Reshaping a minibinder for ribosomal protein uL18

The target is uL18, a protein of the large ribosomal subunit: MASTLTVRKSLSDRAKARARRQARGRKKIFGTVERPRMVVTRSSKHVFVQVIDDVAGNTLVSASTMEAELREMSGDKTAKAARVGTIIGERAKAAGITKVVFDKAGNQYHGRIAALADAAREAGLDF

The starting design is a 64-residue minibinder: DYEILEERILESKKGNILYADKIRRNGKLEYLLQVYDKATDEEKAEMFFSSEEQFEIMVEDRLQ

In silico complex, binder last:
Amino acid sequence: MASTLTVRKSLSDRAKARARRQARGRKKIFGTVERPRMVVTRSSKHVFVQVIDDVAGNTLVSASTMEAELREMSGDKTAKAARVGTIIGERAKAAGITKVVFDKAGNQYHGRIAALADAAREAGLDF
Amino acid sequence: DYEILEERILESKKGNILYADKIRRNGKLEYLLQVYDKATDEEKAEMFFSSEEQFEIMVEDRLQ
């Protein structure tokens, strides 16, 4: 059973949440089938990268430090981020994707994000 | 663009609101995690997972 914690009891909080989700698309970096959006997100322990066709609403390929290979891998978070970059580049190439638009999702371009991006470029992604 | 099948609304220790949803998008079951700053209402992340395991790992990590 999922743990649910709601700050408000009223339907207006749910309606506000829905309105935010409907409005947010106006501010996004946008990807197409010809140049999909490669978005990188991170948490304290993990990085997750997705290559998305925003027109079709499909995730084309993805990679993360949550995969078994990377969980078993030794090394620091930056080394794992670089490995994820290599993997997403390889998966994108296998899917016929060579050009992306990079969306760092508000993160600074350094540390784990930079390591991932550099490795993805080395693996053949153009962005 | 997608149908929400189940939704959990969670608050993280760092003051973010998490929408952890099971969805159907283009006929496929997926898991969507959206993270907003509670104070500013700014979207901080949007993640689509095909793996429920990875989705739950990320939800737990983001609750911290």

The binder has five strands and a closing helix. Its fifth strand lies against the target's sheet around Phe48 and Gln50, and its helix reaches from the target's Ser43 loop to Met66 and Arg71. Other contacts involve the target's Gly57 to Thr59 and an arginine-rich helix bearing Arg20, Arg21 and Arg24.

All structures and outcomes here are computed, not measured. Each round makes substitutions in the binder and compares the product with the baseline, the best design so far.

1. What is the expected effect of glutamine 34 to lysine with glutamate 43 to phenylalanine? Result: Expected to enhance binding. On the third strand, Gln34 touches target Arg21 and hydrogen-bonds to Arg24, whereas lysine only grazes Gln22. On the fourth, Phe43 trades a salt bridge with target Arg24 for packing against Gly25 and Arg26. A ring may suit the backbone that glycine leaves exposed, though neither substitution is tested alone. Both join the baseline.

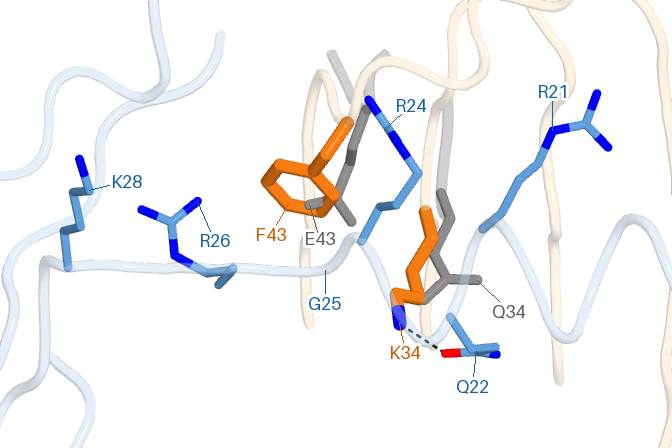
Glutamate 43 to phenylalanine and glutamine 34 to lysine, with old side chains gray, new ones orange, and target residues including Arg21, Arg24 and Gly25 blue. Only one of the repeated predictions is pictured each time, with dashes for its possible hydrogen bonds; the text goes by what most predictions agree on, which may be fewer bonds.

2. Is phenylalanine 43 to tryptophan harmful or helpful? Result: Harmful, the prediction says. The larger ring leaves target Gly25 and Arg26 for Ala23, the binder shifts, and its Ile17 and Tyr19 lose contacts with the arginine-rich helix. Tryptophan may be too bulky here, and phenylalanine stays.

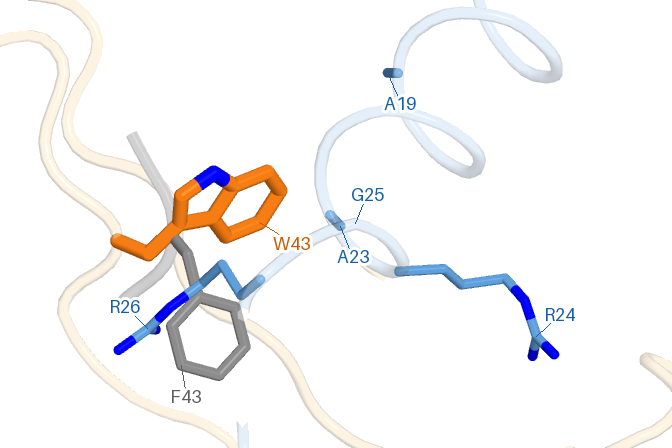
Phenylalanine 43 to tryptophan beside target Ala23, Gly25 and Arg26.

3. Is arginine 62 to phenylalanine likely to harm binding? Result: No, likely beneficial. Near the end of the binder's helix, arginine hydrogen-bonds to the backbone of target Arg42, while phenylalanine rests against Thr41 and Ser43. Covering these small residues, and removing a positive charge beside a basic target, plausibly outweighs the lost bond. Phe62 is carried forward.

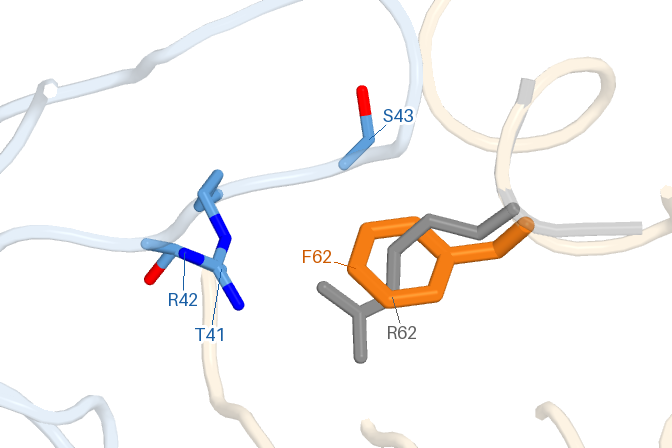
Arginine 62 to phenylalanine beside target Thr41, Arg42 and Ser43.

4. What should we expect from arginine 25 to phenylalanine, aspartate 41 to serine and aspartate 61 to glutamate? Result: Much weaker predicted binding. In the baseline, second-strand Arg25 hydrogen-bonds to target Gly57 and Thr59, fourth-strand Asp41 forms salt bridges with target Arg20 and Arg21, and helical Asp61 bonds to target Ser43. The variant cannot be placed reliably, so the damage cannot be apportioned. All three are discarded.

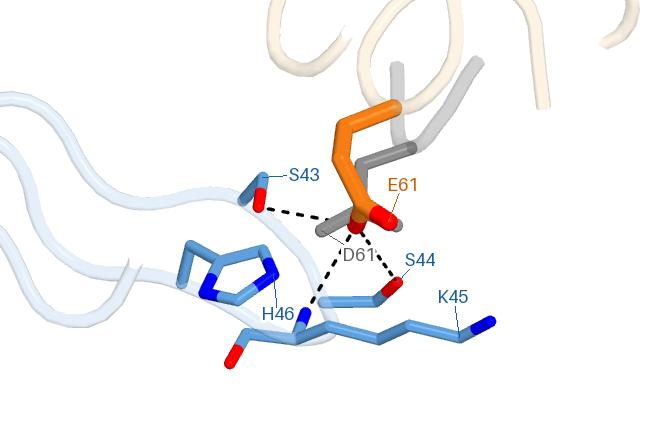
Aspartate 61 to glutamate beside the target loop from Ser43 to His46.

5. Do tyrosine 36 to phenylalanine and alanine 45 to proline help or harm? Result: Neither, in the model. Third-strand position 36 loses its contact with target Arg21. In a binder loop, Ala45 only brushes target Thr41, while proline nestles against Val39 and Ala105. The binder shifts, perhaps with gains and losses cancelling, and the baseline stands.

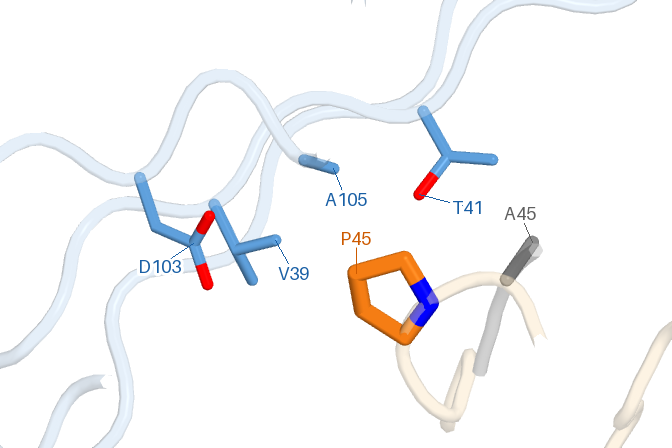
Alanine 45 to proline beside target Val39, Thr41 and Ala105.

6. Are arginine 25 to phenylalanine and glutamate 46 to aspartate likely to be harmful? Result: Yes, likely very harmful. Again no dependable binding arrangement emerges. Phenylalanine cannot supply arginine's hydrogen bonds to target Gly57 and Thr59, and it also appears in round 4, making it a suspect. But shortening loop residue Glu46, whose backbone bonds to target Gln50, may matter too. Neither is kept.

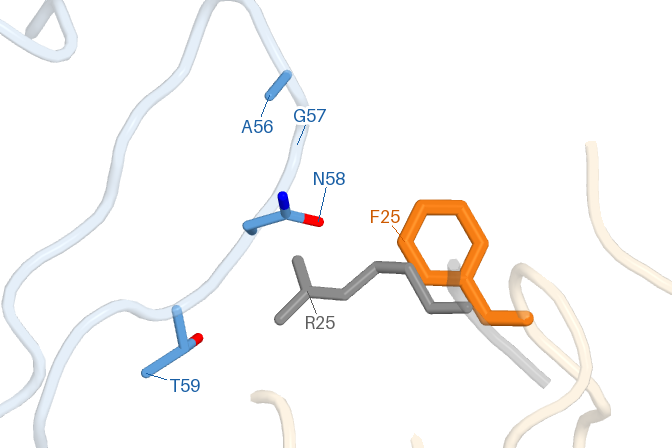
Arginine 25 to phenylalanine beside target Gly57, Asn58 and Thr59.

7. What is the expected effect of aspartate 1 to glycine with alanine 45 to proline? Result: Expected to have essentially no effect. The binder's first residue makes no lasting contact in either form. Proline again reaches target Val39 and Ala105, but the binder moves and its Glu7 loses a salt bridge to target Arg18. The baseline is unchanged.

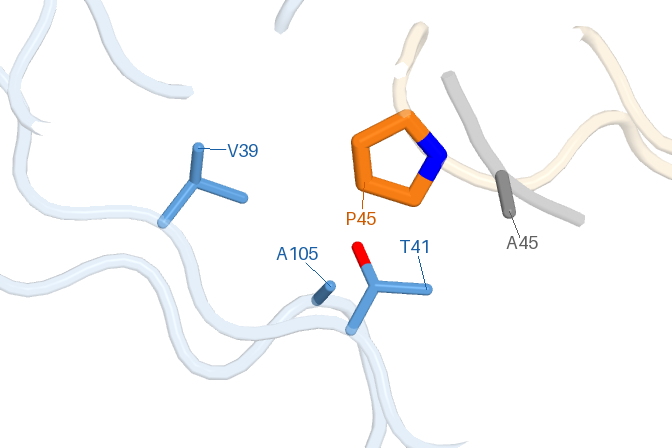
Alanine 45 to proline near target Val39, Thr41 and Ala105, with the old binder overlaid on the new pose.

8. Is isoleucine 57 to histidine harmful or helpful? Result: Predicted to be harmful. From the binder's helix, isoleucine leans on target Met66, which histidine hardly reaches, and nearby binder Gln54 loses its hydrogen bond to target Ser64. A polar ring is probably a poorer partner for methionine than a branched hydrocarbon. Isoleucine stays.

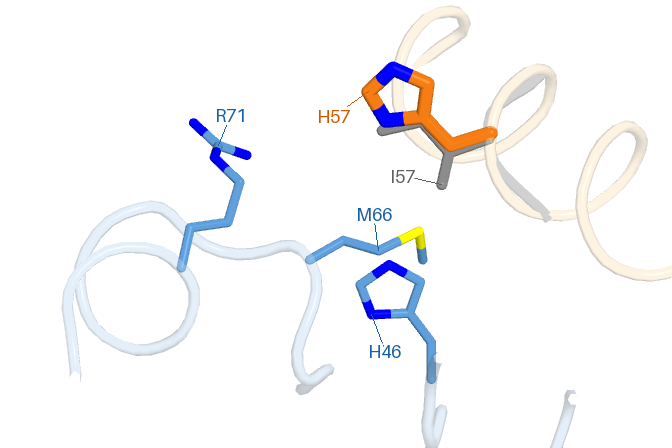
Isoleucine 57 to histidine beside target His46, Met66 and Arg71.

9. Are glutamate 7 to leucine, lysine 38 to histidine and glutamate 46 to methionine likely to harm binding? Result: Yes, likely by a wide margin. As the binder shifts, first-strand position 7 swaps a salt bridge with target Arg18 for a backbone bond to Thr4. Loop positions 38 and 46 lose their backbone bonds to target Arg21 and Gln50, respectively. Removing two acids may be costly against so basic a partner, though no substitution is isolated. The set is dropped.

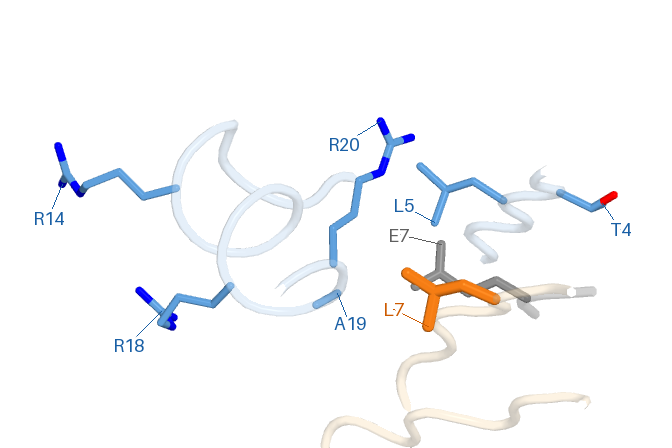
Glutamate 7 to leucine with target Thr4, Arg14 and Arg18.

10. What should we expect from isoleucine 9 to threonine, alanine 45 to proline and serine 51 to aspartate? Result: Stronger predicted binding. First-strand position 9 lets go of target Arg14, loop position 51 has no stable contact before or after, and proline settles against target Val39 and Ala105. The binder shifts, bringing its Phe49 onto target Met66 and its Gln54 onto target Glu67. Proline brings no net gain in rounds 5 and 7, so the credit belongs to the combination. All three enter the baseline.

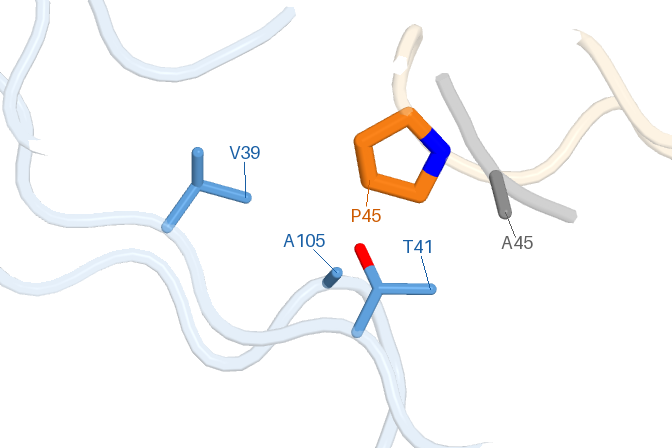
Alanine 45 to proline with target Val39, Thr41 and Ala105.

11. Do threonine 9 to tryptophan, proline 45 to glutamine and phenylalanine 48 to tyrosine help or harm? Result: They harm greatly, in the model. Trp9 gains contacts with target Arg14 and Ala17, and fifth-strand Tyr48 keeps the backbone bond to target Gln50. However, Gln45 leaves target Val39 and Ala105 for Thr41, binder Glu46 loses its bond to target Gln50, and binder Phe49 leaves target Met66. Loosening around the sheet may outweigh the gains. None is retained.

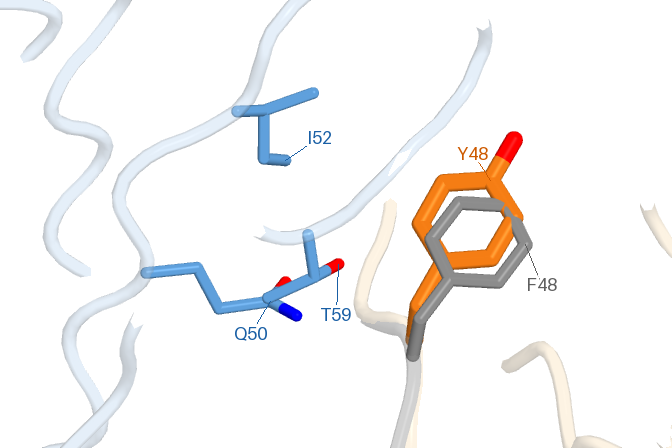
Phenylalanine 48 to tyrosine beside target Gln50, Ile52 and Thr59.

12. Is arginine 25 to threonine likely to be harmful? Result: Yes, likely severely so. Arginine hydrogen-bonds to the target's Gly57 backbone and Thr59 while lying against Asn58. Threonine holds none of these, presumably because it is too short. This lone substitution shows directly how much the prediction depends on Arg25, which stays.

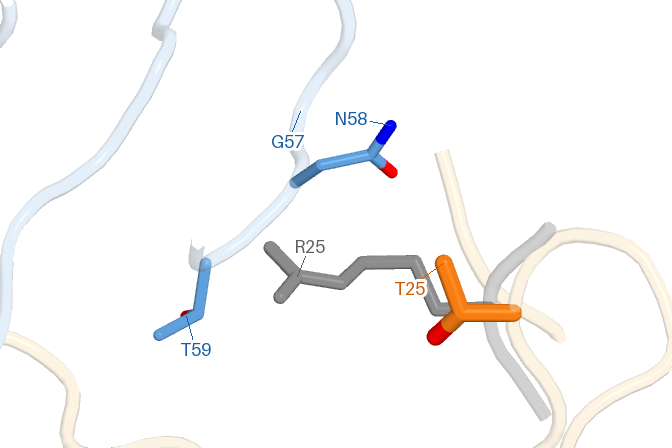
Arginine 25 to threonine beside target Gly57, Asn58 and Thr59.

13. What is the expected effect of tyrosine 19 to glutamate with aspartate 61 to asparagine? Result: Expected to diminish binding. Second-strand Tyr19 rests against target Arg20, while glutamate only skims Lys9 in the shifted complex. Asp61 bonds to target Ser43 and the backbone of Ser44, Lys45 and His46. Asparagine still bonds to this loop, but among those backbone bonds keeps only the one to Lys45. A carboxylate may suit the loop's amides better, though losing tyrosine could also explain the decline. Both are rejected.

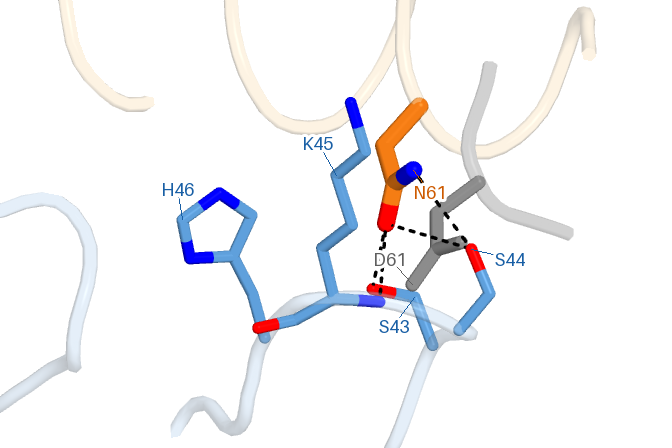
Aspartate 61 to asparagine beside target Ser43, Ser44, Lys45 and His46.

14. Are arginine 25 to methionine and glutamate 46 to phenylalanine harmful or helpful? Result: Predicted to be very harmful. Methionine is long but lacks arginine's hydrogen-bond donors, and it only grazes target Gly57. Phe46 keeps the backbone bond to target Gln50 but exchanges a salt bridge with Arg24 for contact with Ala23. Either loss could contribute, and the baseline holds.

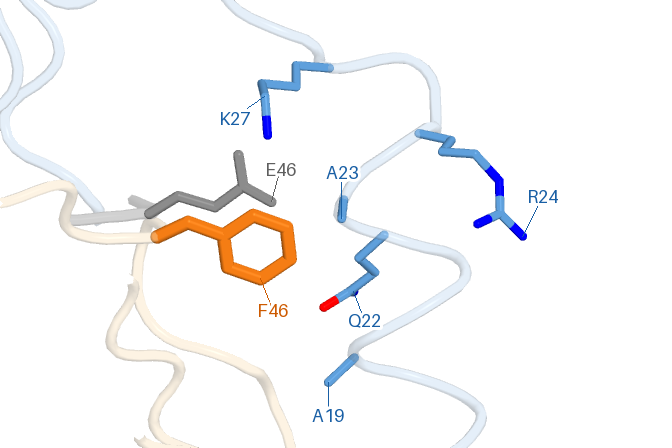
Glutamate 46 to phenylalanine beside target Ala23 and Arg24.

15. Are arginine 25 to tryptophan and asparagine 26 to lysine likely to harm binding? Result: Yes, likely harmful. Tryptophan bonds to the target's Gly57 backbone and Asn58 but misses Thr59. In the adjoining binder loop, Lys26 keeps asparagine's bond to target Asn58 and adds one to the Ala56 backbone. Tryptophan's ring can donate a hydrogen bond, which may explain why the drop is milder than in other rounds replacing Arg25. Neither is adopted.

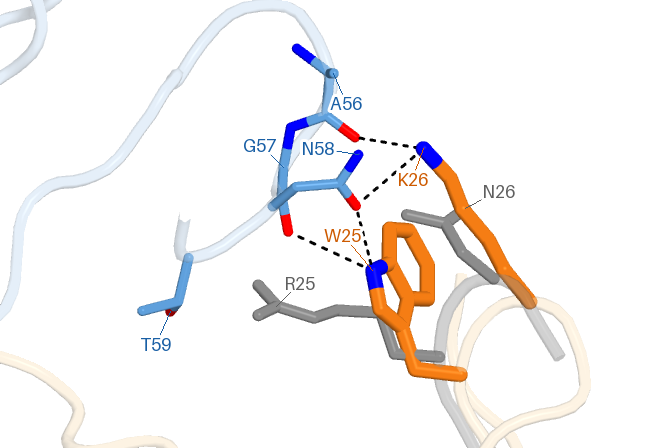
Arginine 25 to tryptophan and asparagine 26 to lysine beside target Ala56 through Thr59.

16. What should we expect from aspartate 21 to tyrosine, lysine 34 to aspartate and isoleucine 57 to tyrosine? Result: Weaker predicted binding. Second-strand position 21, previously without a lasting partner, meets target Arg14, and Asp34 replaces lysine's glancing contacts with salt bridges to target Arg14 and Arg18. Tyr57 keeps target Met66 and Arg71 but loses His46. The binder shifts, and its Tyr19 leaves target Arg20. The contacts do not clearly explain the decline, and the baseline stays.

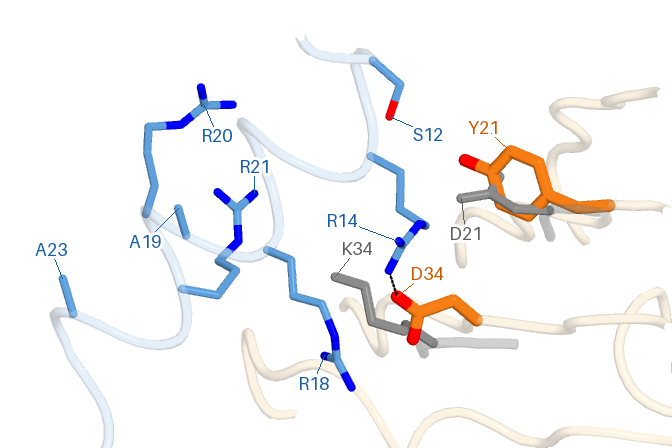
Lysine 34 to aspartate and aspartate 21 to tyrosine near target Arg14, Arg18 and Arg21.

The best design comes from round 10: DYEILEERTLESKKGNILYADKIRRNGKLEYLLKVYDKATDEFKPEMFFSDEEQFEIMVEDFLQ

It carries Thr9, Lys34, Phe43, Pro45, Asp51 and Phe62. Its interface is modelled with confidence, and its predicted binding is far better than the starting design's.

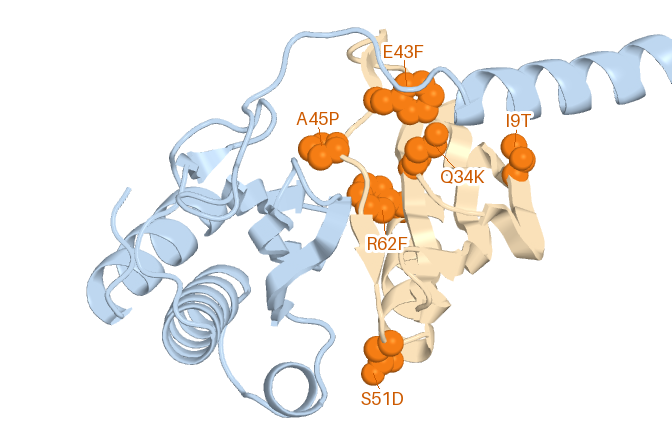
The final complex, with the target pale blue, the binder pale orange and side chains that differ from the start as orange spheres.

What does uL18 want from a binder? The predictions favor a long hydrogen-bond donor, Arg25, reaching target Gly57 and Thr59. They favor binder Glu46 and Phe48 holding target Gln50 through their backbones, with Glu46 also pairing with target Arg24. Nonpolar binder side chains cover the target's sheet and its surroundings: Pro45 at Val39 and Ala105, Met47 at Thr41 and Phe48, and Phe49, Ile57 and Met58 around Met66. The target's Ser43 loop takes a short acid, Asp61, and an aromatic ring, Phe62. At the edges, binder Tyr19 meets target Arg20 and binder Glu53 pairs with target Arg71.

The predictions argue against replacing Arg25, putting histidine at binder position 57, or enlarging Phe43 to tryptophan. Variants that alter Glu46 or Asp61 also fare worse, though always alongside other substitutions. New contacts with the target's Arg14 and Arg18 are no guarantee of a better prediction.